# Designing a minibinder against UPF0102 protein FBZ88_12322

A tryptophan flanked by two arginines on one side sits in a loop near the C-terminus of UPF0102 protein FBZ88_12322 from Nitrospirillum. Together with a helical surface bearing further tryptophans and leucines, it forms the site addressed here by a 93-residue helical minibinder. All structures are computed models, and their consequences for binding are predictions that no experiment has tested.

Target sequence: MTRSERLARKTQKGRSGERLGRWAEAWCRLALRLKGYRVLASRCRTPAGEIDIVAARGDLLVIVEVKARPTEDLGHLAASLAQWRRLERAAGLYVAARPRLARHAVRFDLMIVRPRRWPLHRPDAWRPS

Starting binder: MSEEDAEIIKEFIEDNGEPVADQFYTIIKLPKEKQEEIMKKKGVSDEDFENIKKQFKKLKKLRKEGKKPSEEELEENAFAFMLVFMLYEALNE

Predicted structure:
């Protein structure tokens, strides 16, 4: 395999993974809306990182991490502590920029997307210490 | 799948079956070049596109036979509906 072919493979894999991630997030946004959540932002960039989905229902602000799984094995679904700490920092920056959210409770949810399956939604998947 | 999620999917399919089928028929009547454009825009493969056709045929058959879809069939139909929404959205971009 030539160097050019290796580079082409890497570029194609990166684009394919990005499209798959967008499908997973669209799936999750639909599921949330059907449950009565209002989606406030998607792929929201902050100085601390990107938040996959920000949603609200009443006085509850929900920070959602979306994970796509290529198989139906649900045994290894936890996000890492480092990922949750990053999301906590990002959520803090998101709220700090938006005074109307100052009184909202913040919940961190995990949503798991598997091929052709409805998203698995784990509310309150992580609580900051 | 939770019982709540299954009921939400059932209502979604029942409420949206005809409108989504109409959107899909609008898409397949487009020139092939336009179909390919929106598929590329949303990352929908030829295989995924053919699976949408299969899911609508399955749903039509189940309705003709008076059968209720299984939980797996509900998820497959909902996924097909989501893909149609994504493709139809691309027409407005």
């Amino acid at each position: 395999m030539t160097r050019s072919e290796r580079l082409a493979r890497k570029t194609q894999k990166g684009r394919s993974g990005e499209r798959l991630g967008r499908w997973a997030e669209a799936w999750c946004r639909l599921a949330l809306r059907l449950k009565g959540y209002r989606v406030l932002a998607s792929r929201c960039r902050t100085p601390a990182g990107e938040i996959d989905i920000v949603a609200a229902r009443g006085d509850l602000l929900v920070i959602v991490e979306v994970k796509a799984r290529p198989t139906e094995d649900l045994g290894h679904l936890a996000a890492s502590l480092a990922q949750w700490r990053r999301l906590e920092r990002a959520a803090g920056l998101y709220v700090a920029a938006r005074p109307r959210l100052a009184r909202h409770a913040v919940r961190f949810d995990l949503m798991i997307v598997r091929p052709r399956r409805w998203p698995l939604h784990r509310p309150d998947a992580w609580r900051p210490s | 799948m939770s019982e709540e999620d299954a009921e939400i999917i059932k209502e979604f399919i029942e409420d949206n079956g005809e409108p989504v089928a109409d959107q899909f028929y609008t898409i397949i009547k487009l020139p092939k070049e336009k179909q390919e454009e929106i598929m590329k825009k949303k990352g929908v493969s030829d295989e995924d596109f053919e699976n949408i056709k299969k899911q609508f045929k399955k749903l039509k058959k189940l309705r003709k036979e008076g059968k209720k879809p299984s939980e797996e069939e509900l998820e497959e139909n909902a996924f097909a509906f989501m893909l149609v929404f994504m493709l139809y959205e691309a027409l407005n971009e």

In the starting model, the binder's first helix sets I8 and F12 against target L34, with F12 also reaching L30. Binder D5 and I9 rest on the loop tryptophan, W118, and D5 forms a salt bridge with target K35. From the fourth helix, E75 engages target R117 and W118, while A78, F79, M82 and M86 together cover target W23, A26 and W27. Binder K42, V44 and D48 also meet W23, and D48 pairs with target R116.

Each candidate carries one swap in the binder and is compared with the parent sequence, the best design up to that point.

## P19K

Grafting P19K onto the starting binder improves its predicted grip on the target. Neither proline nor lysine at this position in the first helix makes a lasting contact with the target, so the interface offers no explanation. Proline lacks the amide hydrogen used in helical hydrogen bonding, and lysine may simply suit the binder's fold better. The swap enters the parent sequence.

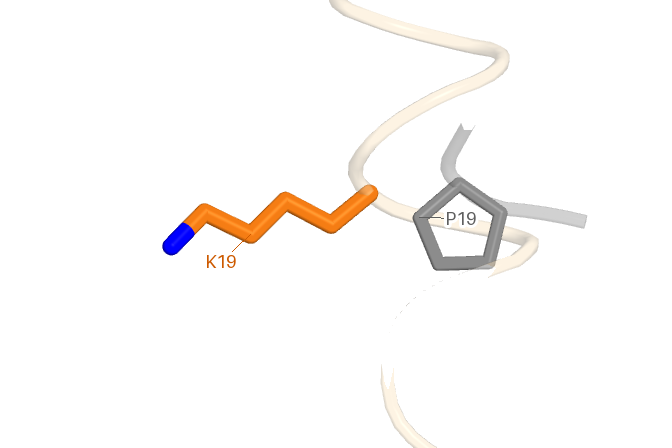
P19K, with no target residue near enough to draw; close-ups show the old side chain in gray, the new one in orange and target residues in blue. In every panel, a dashed line is a polar contact in that particular model; the description keeps to bonds found in a majority of the models.

## F12M

Provided F12M is present, the binder's hold on the target is expected to loosen. The phenylalanine in the first helix spans target L30 and L34, whereas methionine reaches only L34. Both side chains are hydrophobic, but a broad, rigid ring probably covers this leucine patch better than a narrow, flexible chain. F12 stays.

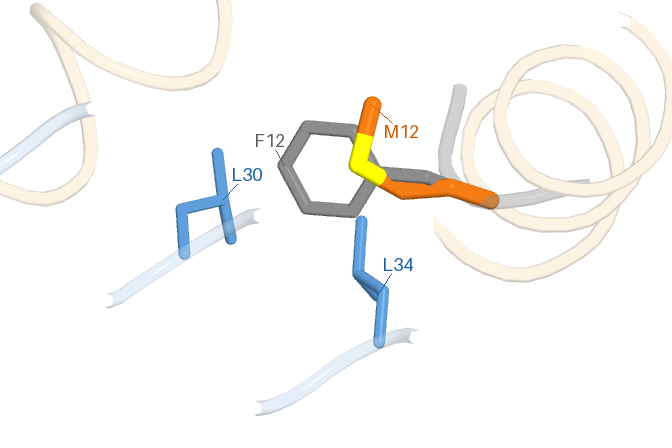
F12M beside target L30 and L34.

## E75N

With E75N in place, the modeled binder plausibly binds the target as well as before. The glutamate in the fourth helix lies against target R117 and W118 and hydrogen-bonds to the W118 backbone. Asparagine keeps that bond and the R117 contact but gives up the packing against W118. Elsewhere, binder E72 gains a salt bridge to R117 and I8 meets target K35, which may compensate. The parent sequence is unchanged.

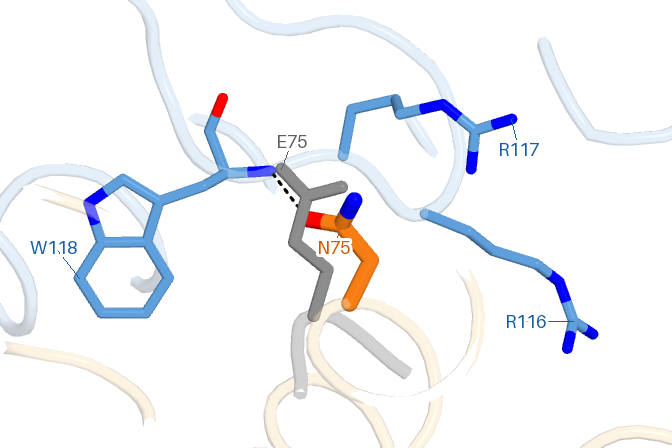
E75N with target R116, R117 and W118.

## M82H

According to the prediction, M82H makes the binder no better or worse at holding the target. Histidine reproduces the methionine's contacts from the fourth helix to target A26, W27 and L30, although binder D48 loses touch with target W23. The imidazole ring is more polar but apparently bulky enough to occupy the same space. M82 is retained.

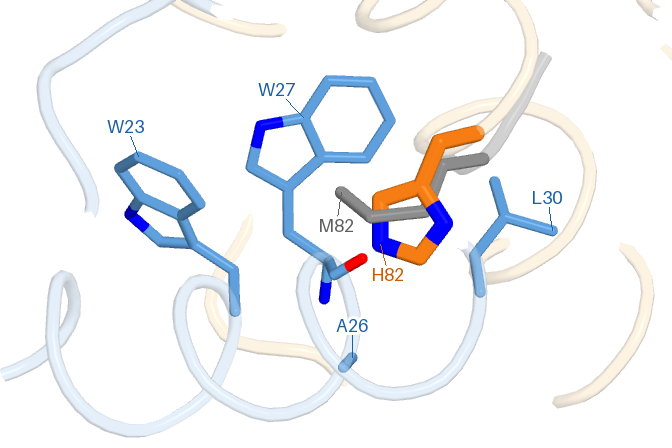
M82H among target W23, A26, W27 and L30.

## E75Q

The predicted affinity for E75Q is unaltered. Like asparagine, glutamine preserves the contact with target R117 and the hydrogen bond to the W118 backbone while ceasing to pack against W118. Nearby contacts shift: binder N51 meets target R116 and M86 meets A26, while binder D48 and L83 leave W23. The two amides suggest that a negative charge is dispensable here when the hydrogen bond survives. The swap is not adopted.

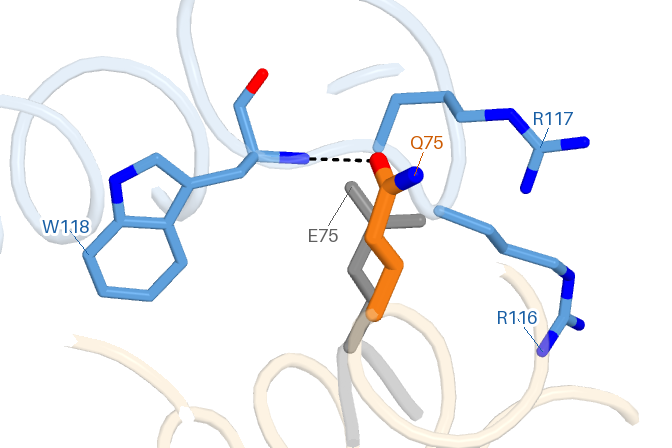
E75Q next to target R116, R117 and W118.

## I8Q

Introduced into the binder, I8Q gives a predicted affinity that is conserved. Isoleucine in the first helix offers target L34 only nonpolar contact, and glutamine adds a hydrogen bond to the L34 backbone while still lying against that residue. However, the salt bridge from binder D5 to target K35 disappears, as does the contact of binder L83 with target W23. Gains and losses may cancel, and the parent sequence stands.

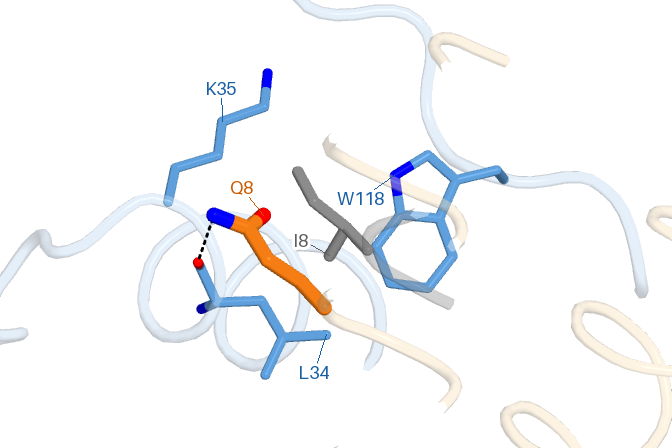
I8Q near target L34, K35 and W118.

## I8R

Grafting I8R onto the parent sequence strengthens its computed grip on the target. Arginine retains the isoleucine's contact with target L34, hydrogen-bonds to its backbone and extends along K35. The bridge from binder D5 to K35 is again lost, along with the contact between binder D48 and target W23.

Glutamine also bonds to the L34 backbone without a net gain, so that bond alone is unlikely to be the explanation. Arginine's longer reach over K35 may matter, as may its positive charge near the end of a target helix, where exposed carbonyls tend to welcome one. The parent sequence now carries P19K+I8R.

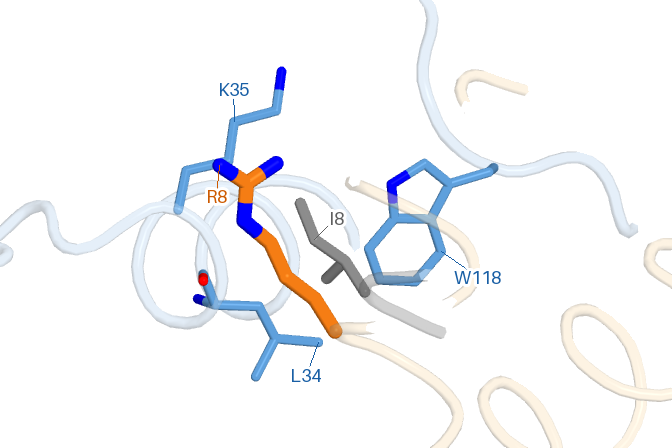
I8R alongside target L34, K35 and W118.

## F79L

Provided F79L is present, the modeled hold on the target loosens drastically. The phenylalanine in the fourth helix rests against both target W23 and W27. With leucine, no reliable bound arrangement emerges, so its contacts cannot be described. Leucine is hydrophobic and favors helices, which suggests that what is missing is the size and flat aromatic face needed to meet the indole rings. F79 stays.

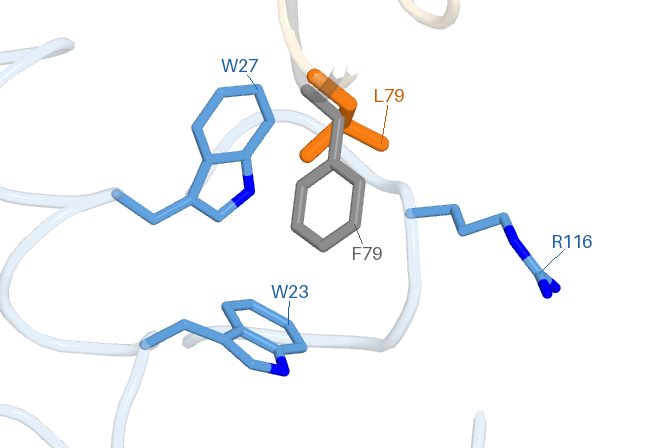
F79L superimposed on the parent's pose, with target W23, W27 and R116.

## E47W

With E47W in place, the binder plausibly binds the target worse in the model. The glutamate in the third helix only grazes target R116, and tryptophan does no more, so direct contacts do not account for the decline. One possibility is that the swap removes a useful negative charge near the arginine while leaving a large hydrophobic ring exposed. The candidate is set aside.

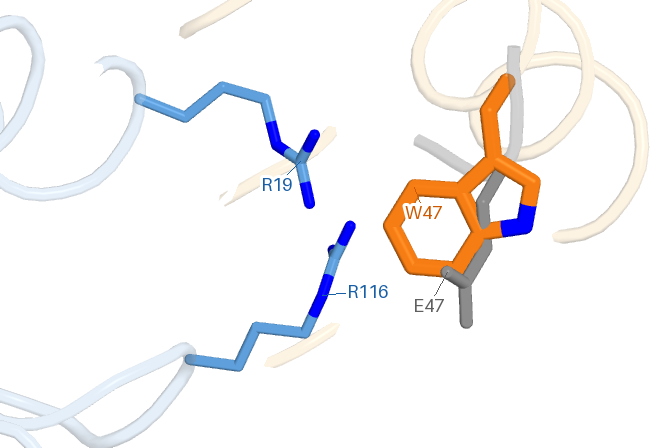
E47W with target R19 and R116.

## I9L

According to the prediction, I9L leaves the binder about as good at holding the target as before. Both isomers lie against target W118 from the first helix, although binder R8 no longer packs against target L34 in this candidate. The indole seems to accept either branching pattern in an aliphatic partner of this size. I9 is kept.

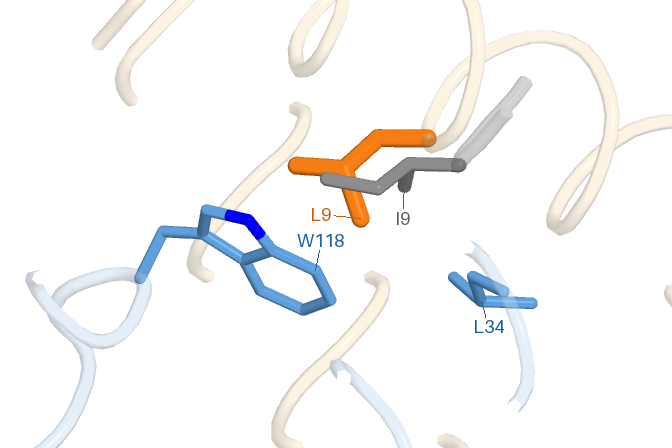
I9L near target L34 and W118.

## S45N

For S45N, the expected affinity is essentially unaltered. The serine lies in the loop before the binder's third helix and touches target R19, which asparagine only brushes. Weakening this contact at little apparent cost suggests that it is peripheral. The parent sequence keeps S45.

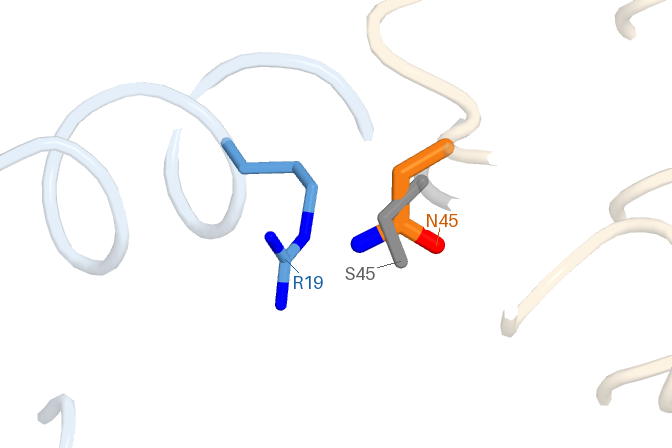
S45N beside target R19.

## F79P

Introduced into the binder, F79P gives a predicted affinity that is severely compromised. The ring that contacts target W23 and W27 is removed, and the model settles on no trustworthy complex. Proline may also distort the fourth helix, but because leucine fares badly too, loss of the aromatic side chain is the simpler shared explanation. The swap is discarded.

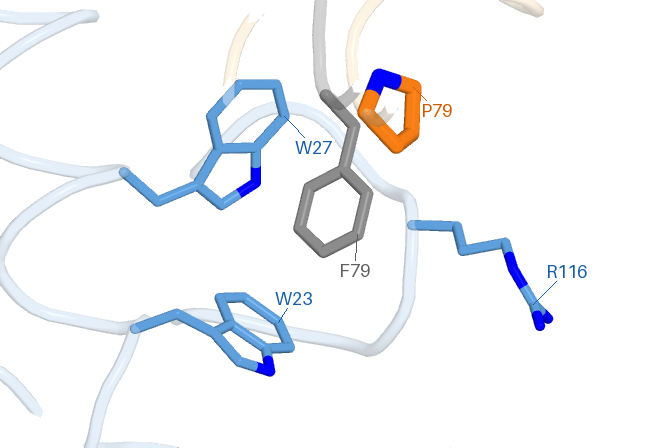
F79P overlaid on the parent's pose, with target W23, W27 and R116.

## E75R

Grafting E75R onto the parent sequence greatly loosens its predicted grip on the target. Glutamate contacts target R117 and W118 and bonds to the W118 backbone, whereas the arginine candidate cannot be placed on the target with confidence. A long, positive side chain would probably be repelled by target R116 and R117, and it cannot accept a hydrogen bond as glutamate and the tolerated amides can. E75 remains.

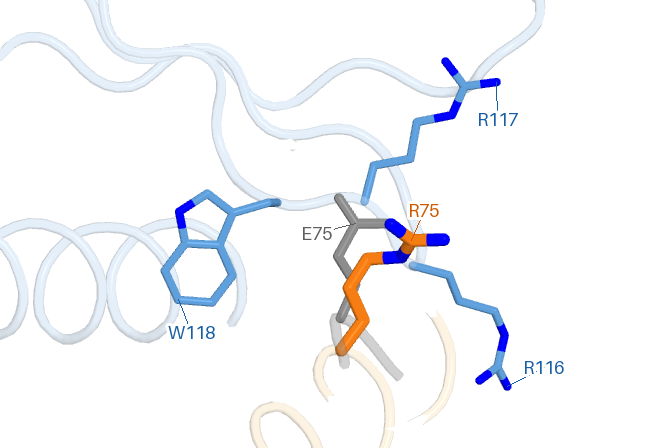
E75R with target R116, R117 and W118.

## M82A

Provided M82A is present, the binder's hold is expected to weaken sharply. In the current parent, the methionine lies against target W23, A26 and W27, and with alanine no dependable binding geometry is found. Since histidine is tolerated here, the likely requirement is volume, and a lone methyl group would leave a gap against the target helix. M82 is retained.

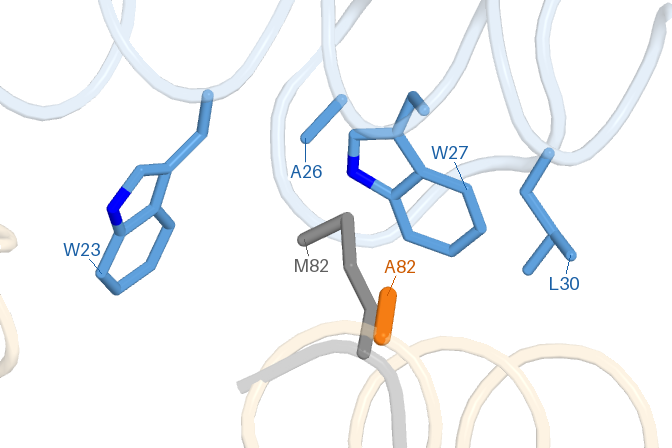
M82A among target W23, A26, W27 and L30.

## S45W

With S45W in place, the computed binding is plausibly the same as the parent's. Tryptophan exchanges the serine's contact with target R19 for one with R15, a helical turn's distance earlier in the sequence. Serine, asparagine and tryptophan thus perform alike, consistent with a loop position that has room to spare and contributes little. The swap is not carried forward.

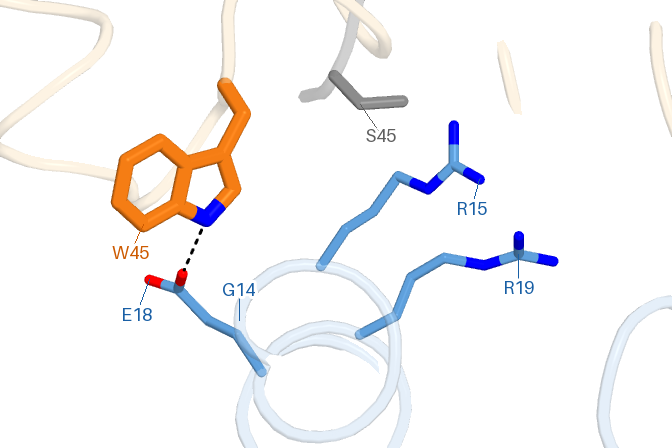
S45W near target G14, R15, E18 and R19.

## D48F

According to the prediction, D48F makes the binder better at holding the target. The aspartate in the third helix has no persistent target contact in the current parent, despite touching W23 and R116 at the outset. Phenylalanine settles against target W23. Replacing an unpaired charge with an aromatic ring probably buries more of the indole surface. The swap joins the parent sequence.

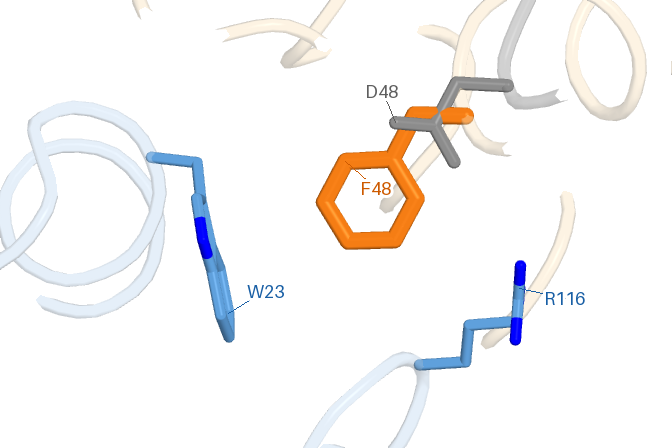
D48F with target W23 and R116.

## The design carrying P19K+I8R+D48F

The best design overall combines P19K+I8R+D48F. It is predicted to bind far better than the starting design, and its interface is modeled with confidence.

Final binder: MSEEDAERIKEFIEDNGEKVADQFYTIIKLPKEKQEEIMKKKGVSDEFFENIKKQFKKLKKLRKEGKKPSEEELEENAFAFMLVFMLYEALNE

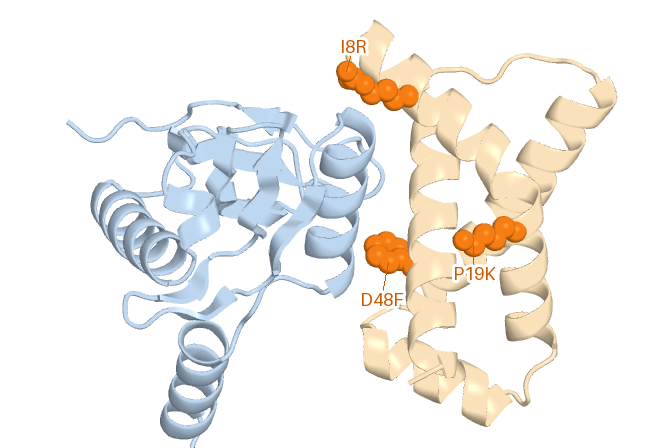
The whole final complex, with the target in pale blue, the binder in pale orange and the side chains that differ from the start as orange spheres.

## What the target wants from a binder

The predictions favor close, bulky coverage of the helical surface around target W23 and W27. This calls for phenylalanine at binder position 79, a substantial side chain such as methionine or histidine at 82, and phenylalanine at 48, with A78 and M86 completing the modeled patch. Along the binder's first helix, they favor phenylalanine at 12 across target L30 and L34, arginine at 8 against L34 and K35, and isoleucine or leucine at 9 against W118.

Toward the target's arginine-rich loop, binder position 75 is best served by glutamate or a neutral amide that can bond to the W118 backbone. Binder E47 and E76 form salt bridges with target R116 in the final model, although E76 is never varied. Away from the interface, lysine is preferred to proline at binder position 19, and position 45 accepts small and large side chains alike.

The changes to avoid most, on these predictions, are removing the ring at binder position 79, shrinking 82 to alanine and placing arginine at 75. Methionine at 12 and tryptophan at 47 carry smaller but clear predicted costs.